Scientist: The target is an HTH domain-containing protein from Pseudomonadota.

Target sequence: MKRIEIEVVNPKQEQAHLLNWASNLDKGHKGKAATPKLRFASYKVLHSMLTEKRMALLEYVANNQGLSIRQLAIELERDYKNVYDDVQRLMSIGLIEVQNATLYVPYDEIDIRKTLRASV

Starting binder: SEARAITNALLRVFAVIENTNDDEAFDRALGELARVLRERGDGEEIPFVFRRLRALRINYRAMRAQ

Backbone model:
Amino acid sequence: MKRIEIEVVNPKQEQAHLLNWASNLDKGHKGKAATPKLRFASYKVLHSMLTEKRMALLEYVANNQGLSIRQLAIELERDYKNVYDDVQRLMSIGLIEVQNATLYVPYDEIDIRKTLRASV
Amino acid sequence: SEARAITNALLRVFAVIENTNDDEAFDRALGELARVLRERGDGEEIPFVFRRLRALRINYRAMRAQ
């Protein structure tokens, strides 16, 4: 089962995590396989990217892989331009991928996490 | 130095993200990071780090639009 973690985290904190990752690779340390992660600066940004319509579209593609964007728009009974824009946004953050002009979702689950205790 | 090649390439991506919305500059910085990762045998990391950097860029652009 392929899972991606989605978090809301301060951009400076995300940059610090990425610098630690880079430092380890520069030292020749190959860490354990990284859990796929997607981080947003705020819940406002998260909700602006992962709208209800985009989440519904994502679920549909995950259960009906191999569609073109035009076929997807027909199946969803939505305007082509709006579906195209939603697909492009989801591709920009890696939740939808294209192979041979058809759409697929590389993950089985999305895990939205919030760490409440700052020390971890 | 060569000992910090990945770190330095990443810092250049951060500088672009923090200072501009220029798509070409961002793509060039990502391309340099990918080149360095491949040279070090770490090319498998490219999809993961690109996803995080694109999301980080979206965050900074949203913050600037406020």

Colleague: All structures and binding effects here are model predictions, so experiments might show something different.

Scientist: Binder A62, in helix 3, only grazes target V45. Does A62M improve binding?

Colleague: No, predicted binding is neither better nor worse. Methionine rests against V45, but that extra contact seems to add little. The starting design remains the incumbent.

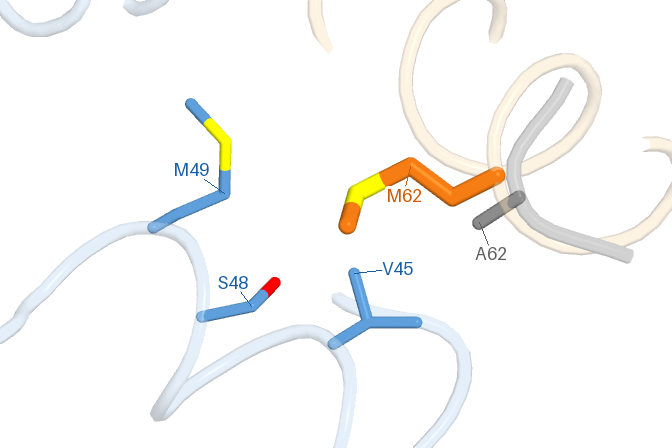
A62M beside target V45, S48 and M49, with the old side chain gray, the new one orange and target residues blue. Only one of the repeated predictions is pictured each time, with dashes for its possible hydrogen bonds; the text counts only contacts that most of the models share.

Scientist: Assume S1D is introduced at the binder's N-terminus, where serine has no lasting target contact. Is binding predicted to drop?

Colleague: No, it's predicted to stay level. Aspartate finds no partner either, so we keep serine.

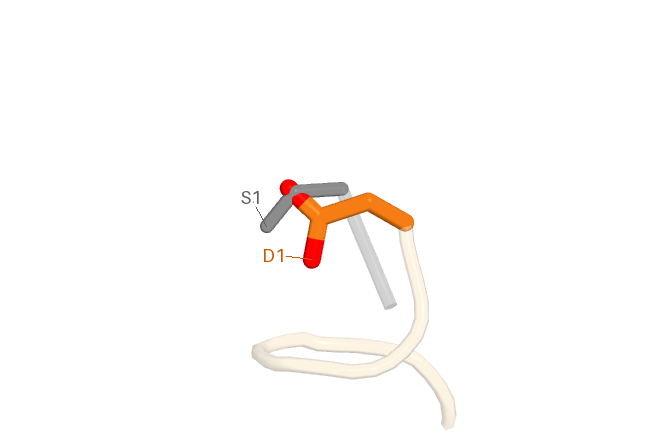
S1D, with no target residue near enough to draw.

Scientist: Binder R40, in helix 2, forms a salt bridge with target D26 and hydrogen-bonds to the backbone of L25 and D26. Does R40K favour or disfavour binding?

Colleague: Neither, in the predictions. Lysine keeps the salt bridge without the backbone bonds, which suggests those are dispensable. R40 stays.

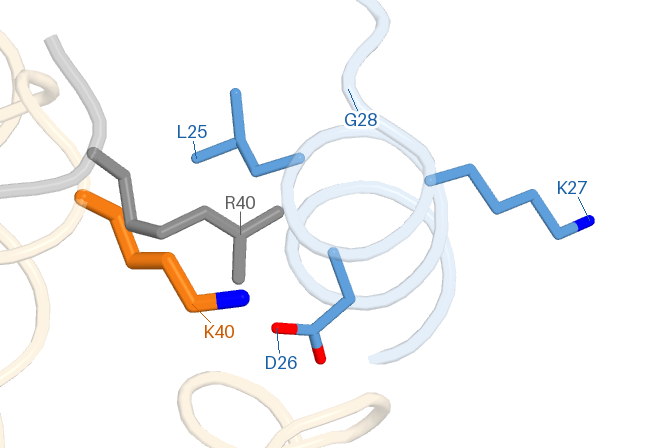
R40K near target L25, D26, K27 and G28.

Scientist: Binder F14, in helix 1, lies against target Q15, L18 and L19, while binder R51, in helix 3, hydrogen-bonds to target Y107. How do F14Y and R51A together change affinity?

Colleague: They probably leave predicted affinity unchanged. Tyrosine trades the L18 contact for a hydrogen bond to the Q15 backbone, and alanine gives up Y107. Both could be harmless, or their effects could cancel. Neither is kept.

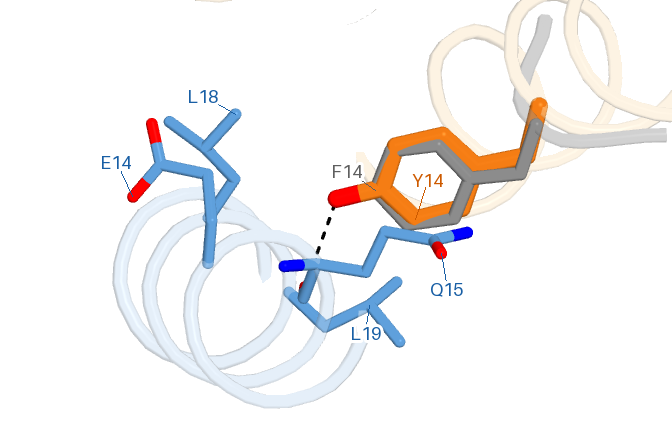
F14Y among target E14, Q15, L18 and L19.

Scientist: Binder V49, in helix 3, touches target W21. What's the likely effect of V49M?

Colleague: No real change is expected. Methionine also meets W21, and binder R52 gains contact with that ring as binder I6 and L37 lose it. The packing seems merely redistributed, so V49 stays.

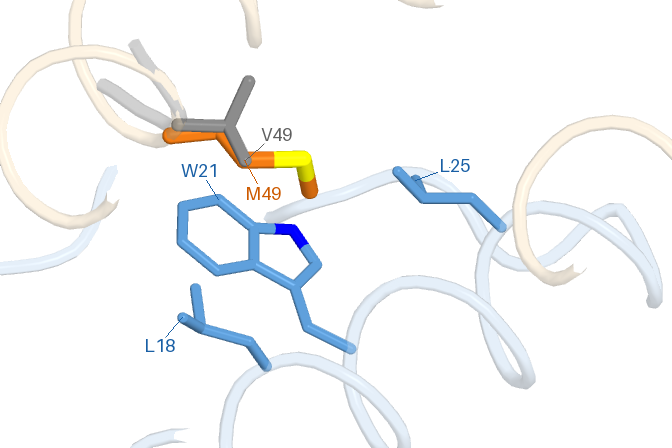
V49M near target L18, W21 and L25.

Scientist: Binder E18, in helix 1, has a salt bridge to target K12 and a hydrogen bond to Q15. Is E18N an improvement?

Colleague: No, it's predicted to bind about as well. The shorter, neutral asparagine holds neither partner. Exposed polar pairs compete with water, which may explain why losing them costs so little. The incumbent stands.

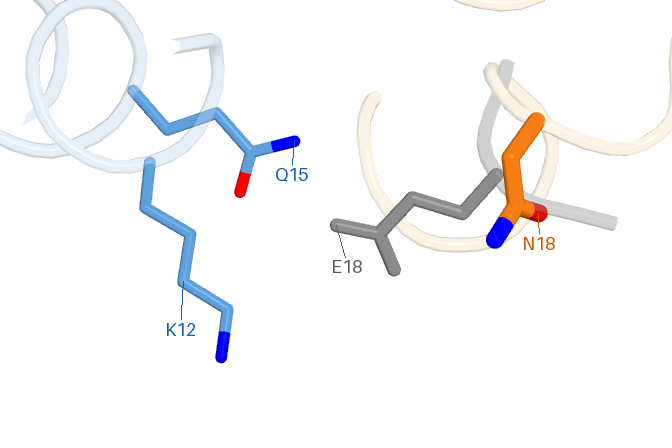
E18N with target K12 and Q15.

Scientist: Binder I6, in helix 1, nestles against target W21, A22, L25 and D26, and binder D42, in helix 3, touches L25. With I6N and D42A, is binding predicted to fall?

Colleague: No, it's predicted to hold steady. Asparagine loses W21 and A22 but adds a hydrogen bond to D26, possibly compensating, and alanine still reaches L25. We carry neither forward.

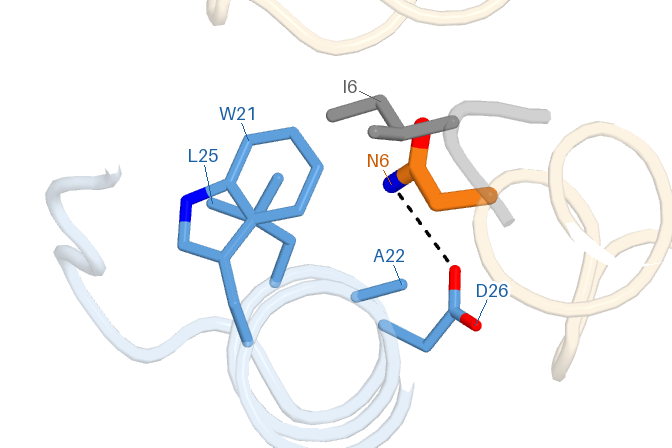
I6N beside target W21, A22, L25 and D26.

Scientist: Binder F48, in helix 3, has no persistent contact with the target. Does F48Q help or hinder binding?

Colleague: It's predicted to help, and this variant becomes the incumbent. Glutamine only brushes target A34, so the contacts don't explain the gain. A polar side chain may simply suit a position outside the packed interface.

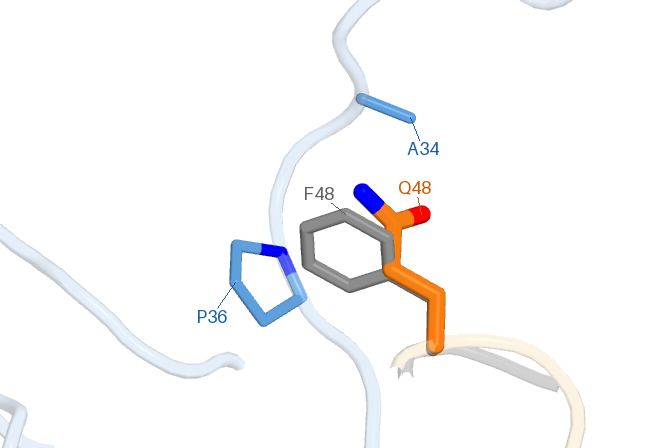
F48Q near target A34 and P36.

Scientist: Binder T7, in helix 1, hydrogen-bonds to target D26 through both backbone and side chain. How does T7V change affinity?

Colleague: It probably lowers it, by the predictions, so T7 stays. Valine touches target A22, but the bonds to D26 disappear, along with one from the backbone of binder A5. Valine is nearly threonine's shape without the hydroxyl, so that group likely helps hold the start of the helix against the aspartate.

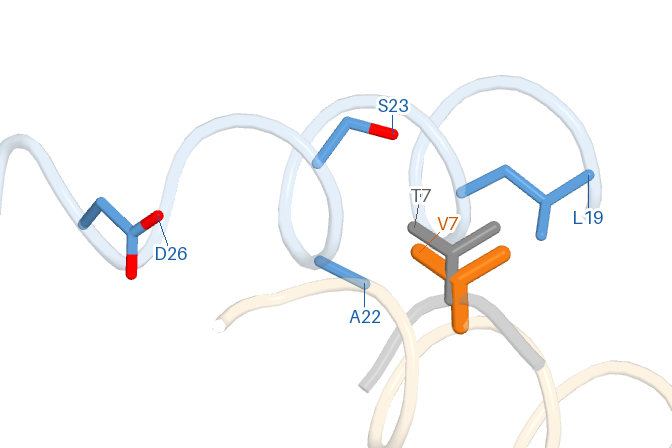
T7V with target L19, A22, S23 and D26.

Scientist: Binder L56, in helix 3, sits against target P11 and Q15, and binder F14 still meets Q15, L18 and L19. What's the likely effect of F14Y with L56D?

Colleague: A predicted loss in binding, and both are dropped. Tyrosine keeps Q15 and L18, while aspartate leaves leucine's partners and lands beside target E14. Repulsion between the two acids and lost hydrophobic contact are plausible causes. F14Y appeared earlier in a neutral variant, which casts suspicion on L56D without isolating it.

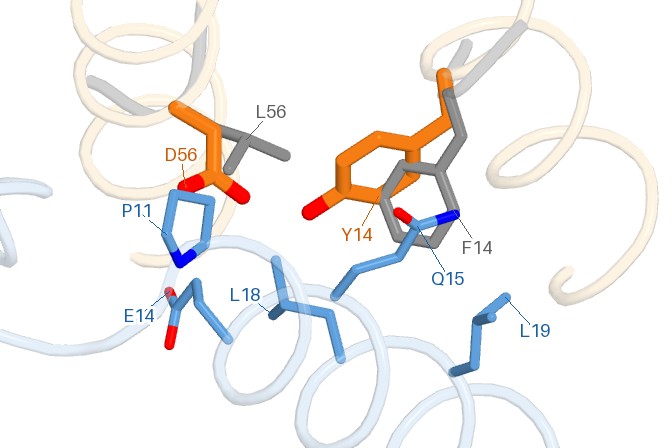
F14Y and L56D near target P11, E14, Q15, L18 and L19.

Scientist: Binder Y60, in helix 3, touches target P11 and Q15 and hydrogen-bonds to the latter. Does Y60H represent an improvement?

Colleague: No, predicted binding is much the same. Histidine makes no stable target contact, and binder E18 loses its polar partners too, though binder Q48 gains a bond to the backbone of target K37. This patch again looks forgiving. Y60 stays.

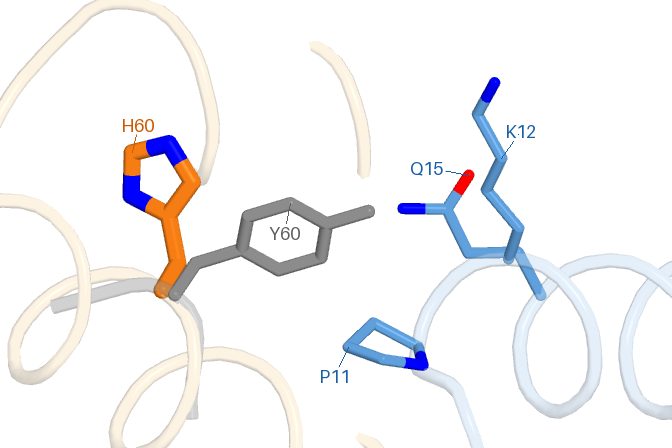
Y60H near target P11, K12 and Q15.

Scientist: Binder I58, in helix 3, contacts target M49, and the binder's terminal Q66 just skims target K44. Assume I58Y and Q66W are introduced. Is binding predicted to drop?

Colleague: No, it's predicted to rise, making this the incumbent. Tyrosine covers target V45 and M49 and hydrogen-bonds to the side chain and backbone of S48. Tryptophan lies along K44, V45 and S48. The larger rings probably help by covering more of this target helix, though this variant can't divide the credit.

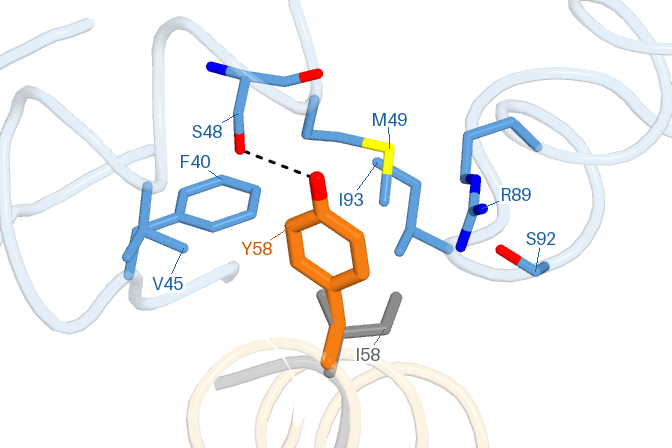
I58Y with target V45, S48, M49, R89 and neighbouring residues.

Scientist: Binder A55, in helix 3, is only in faint contact with target L38, R39 and I93. Does A55V favour or disfavour binding?

Colleague: The predictions say it favours binding, and it joins the incumbent. Valine fits against target L38, F40 and I93, apparently filling a hydrophobic hollow that alanine leaves open. Binder R54 also gains a hydrogen bond to the backbone of target S92, while binder R51 loses its bond to Y107.

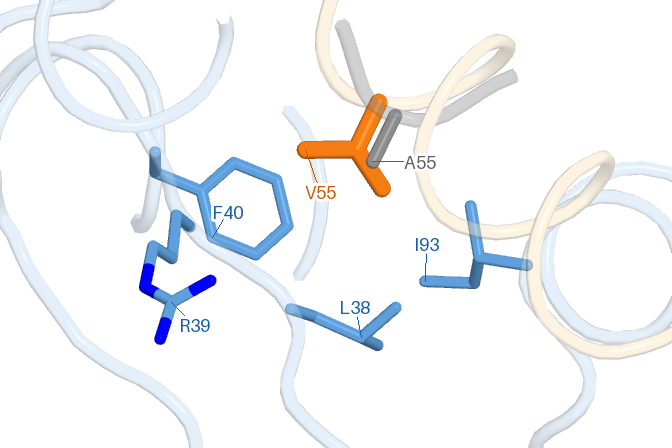
A55V among target L38, R39, F40 and I93.

Scientist: Binder Y58 now contacts target V45, S48, M49 and R89, with hydrogen bonds to S48. How does Y58S change affinity?

Colleague: Predicted affinity falls sharply, so tyrosine stays. Serine has a hydroxyl too, but holds no contact with the target, and binder R54 loses its bond to target S92. The ring probably supplies both the packing surface and the reach that brings the hydroxyl to S48.

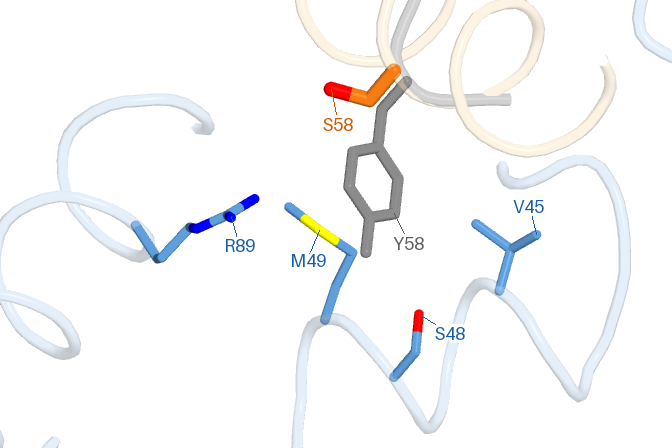
Y58S with target V45, S48, M49 and R89.

Scientist: Binder N59, in helix 3, rests on target F40 and A41 and hydrogen-bonds to the backbone of R39 and A41. What's the likely effect of N59L?

Colleague: A large predicted loss, so it isn't kept. Leucine touches target P11, A41 and V45, but its side chain cannot hydrogen-bond. It likely covers polar backbone groups while leaving them without partners.

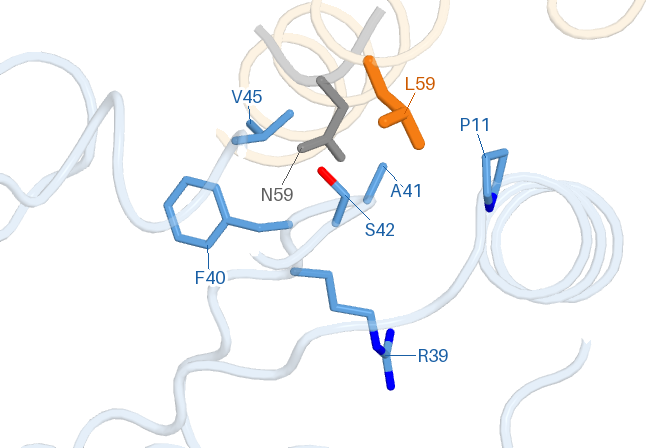
N59L near target P11, R39, F40, A41 and V45.

Scientist: Starting again from binder N59 and its bonds to the target backbone, is N59D an improvement?

Colleague: No, it's predicted to be a large regression, and N59 stays. Aspartate retains contact with target F40 and the bond to A41, but loses the bond to R39. It can accept hydrogen bonds but not donate them, and its charge is costly to bury. Taken with leucine, this suggests the site needs a neutral amide that does both jobs.

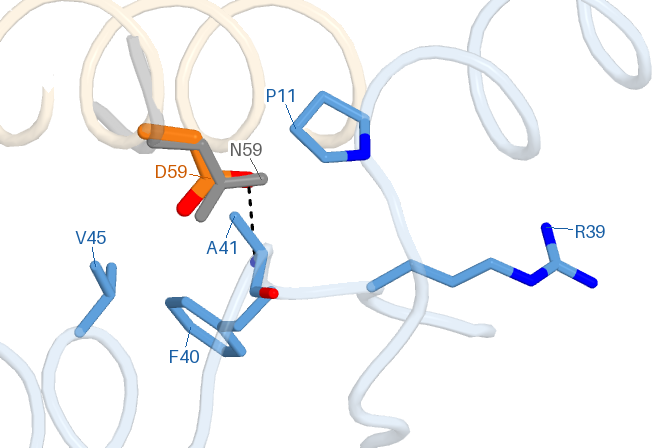
N59D near target P11, R39, F40, A41 and V45.

Scientist: Binder L11, in helix 1, touches target L19, and binder W66 lies along target K44, V45 and S48. With L11R and W66Q, is binding predicted to drop?

Colleague: No, it's predicted to stay level, and the incumbent is unchanged. Arginine still meets L19, while glutamine only grazes K44. Unless L11R masks a loss, the tryptophan adds little, which points to I58Y as the main source of the earlier joint gain.

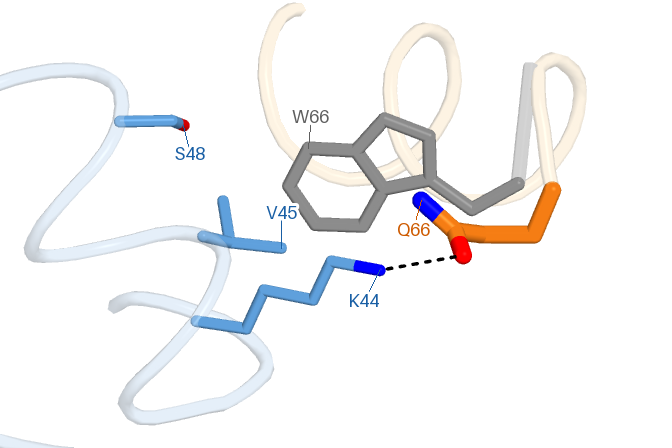
W66Q beside target K44, V45 and S48.

Scientist: And L11V alone, at that same binder contact with target L19: does it favour or disfavour binding?

Colleague: It's predicted to do neither. Valine scarcely reaches L19, so that contact seems to matter little. L11 stays.

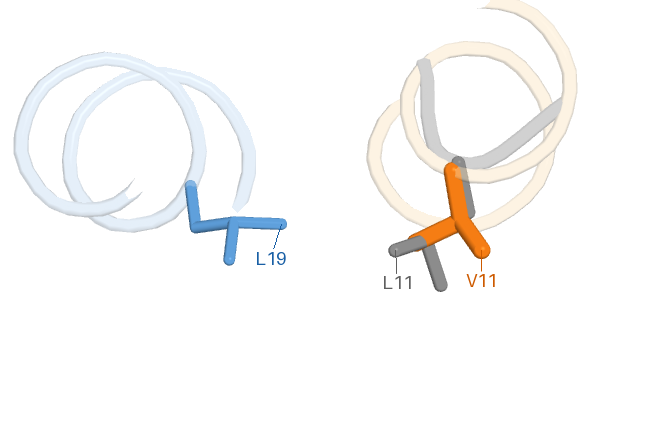
L11V next to target L19.

Scientist: Which design comes out best overall?

Colleague: The one carrying F48Q, A55V, I58Y and Q66W. It's predicted to bind far better than the start, with a confidently modelled interface.

Final binder: SEARAITNALLRVFAVIENTNDDEAFDRALGELARVLRERGDGEEIPQVFRRLRVLRYNYRAMRAW

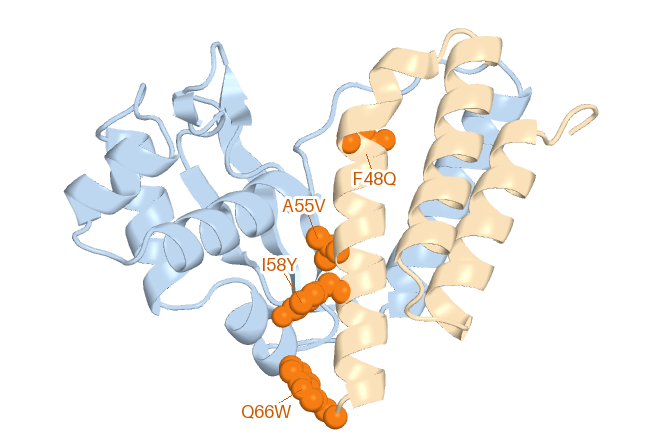
The final complex, with the target pale blue, the binder pale orange and side chains that differ from the start as orange spheres.

Scientist: What does this target want from a binder?

Colleague: The predictions chiefly favour a close fit along binder helix 3. That means asparagine at 59 to pair with the backbone of target R39 and A41, tyrosine at 58 to cover target V45 and M49 and bond to S48, and a compact hydrophobic valine at 55 against target L38, F40 and I93. They also favour threonine at binder 7 facing target D26, glutamine over phenylalanine at 48 and, less certainly, leucine at 56.

They disfavour leucine or aspartate at binder 59, shrinking 58 to serine, removing the hydroxyl at 7 and probably placing an acid at 56, near target E14. Binder positions 1, 11, 18, 40, 49, 60 and 62 look tolerant of the substitutions tried, so contacts gained or lost there are a poor guide to predicted binding.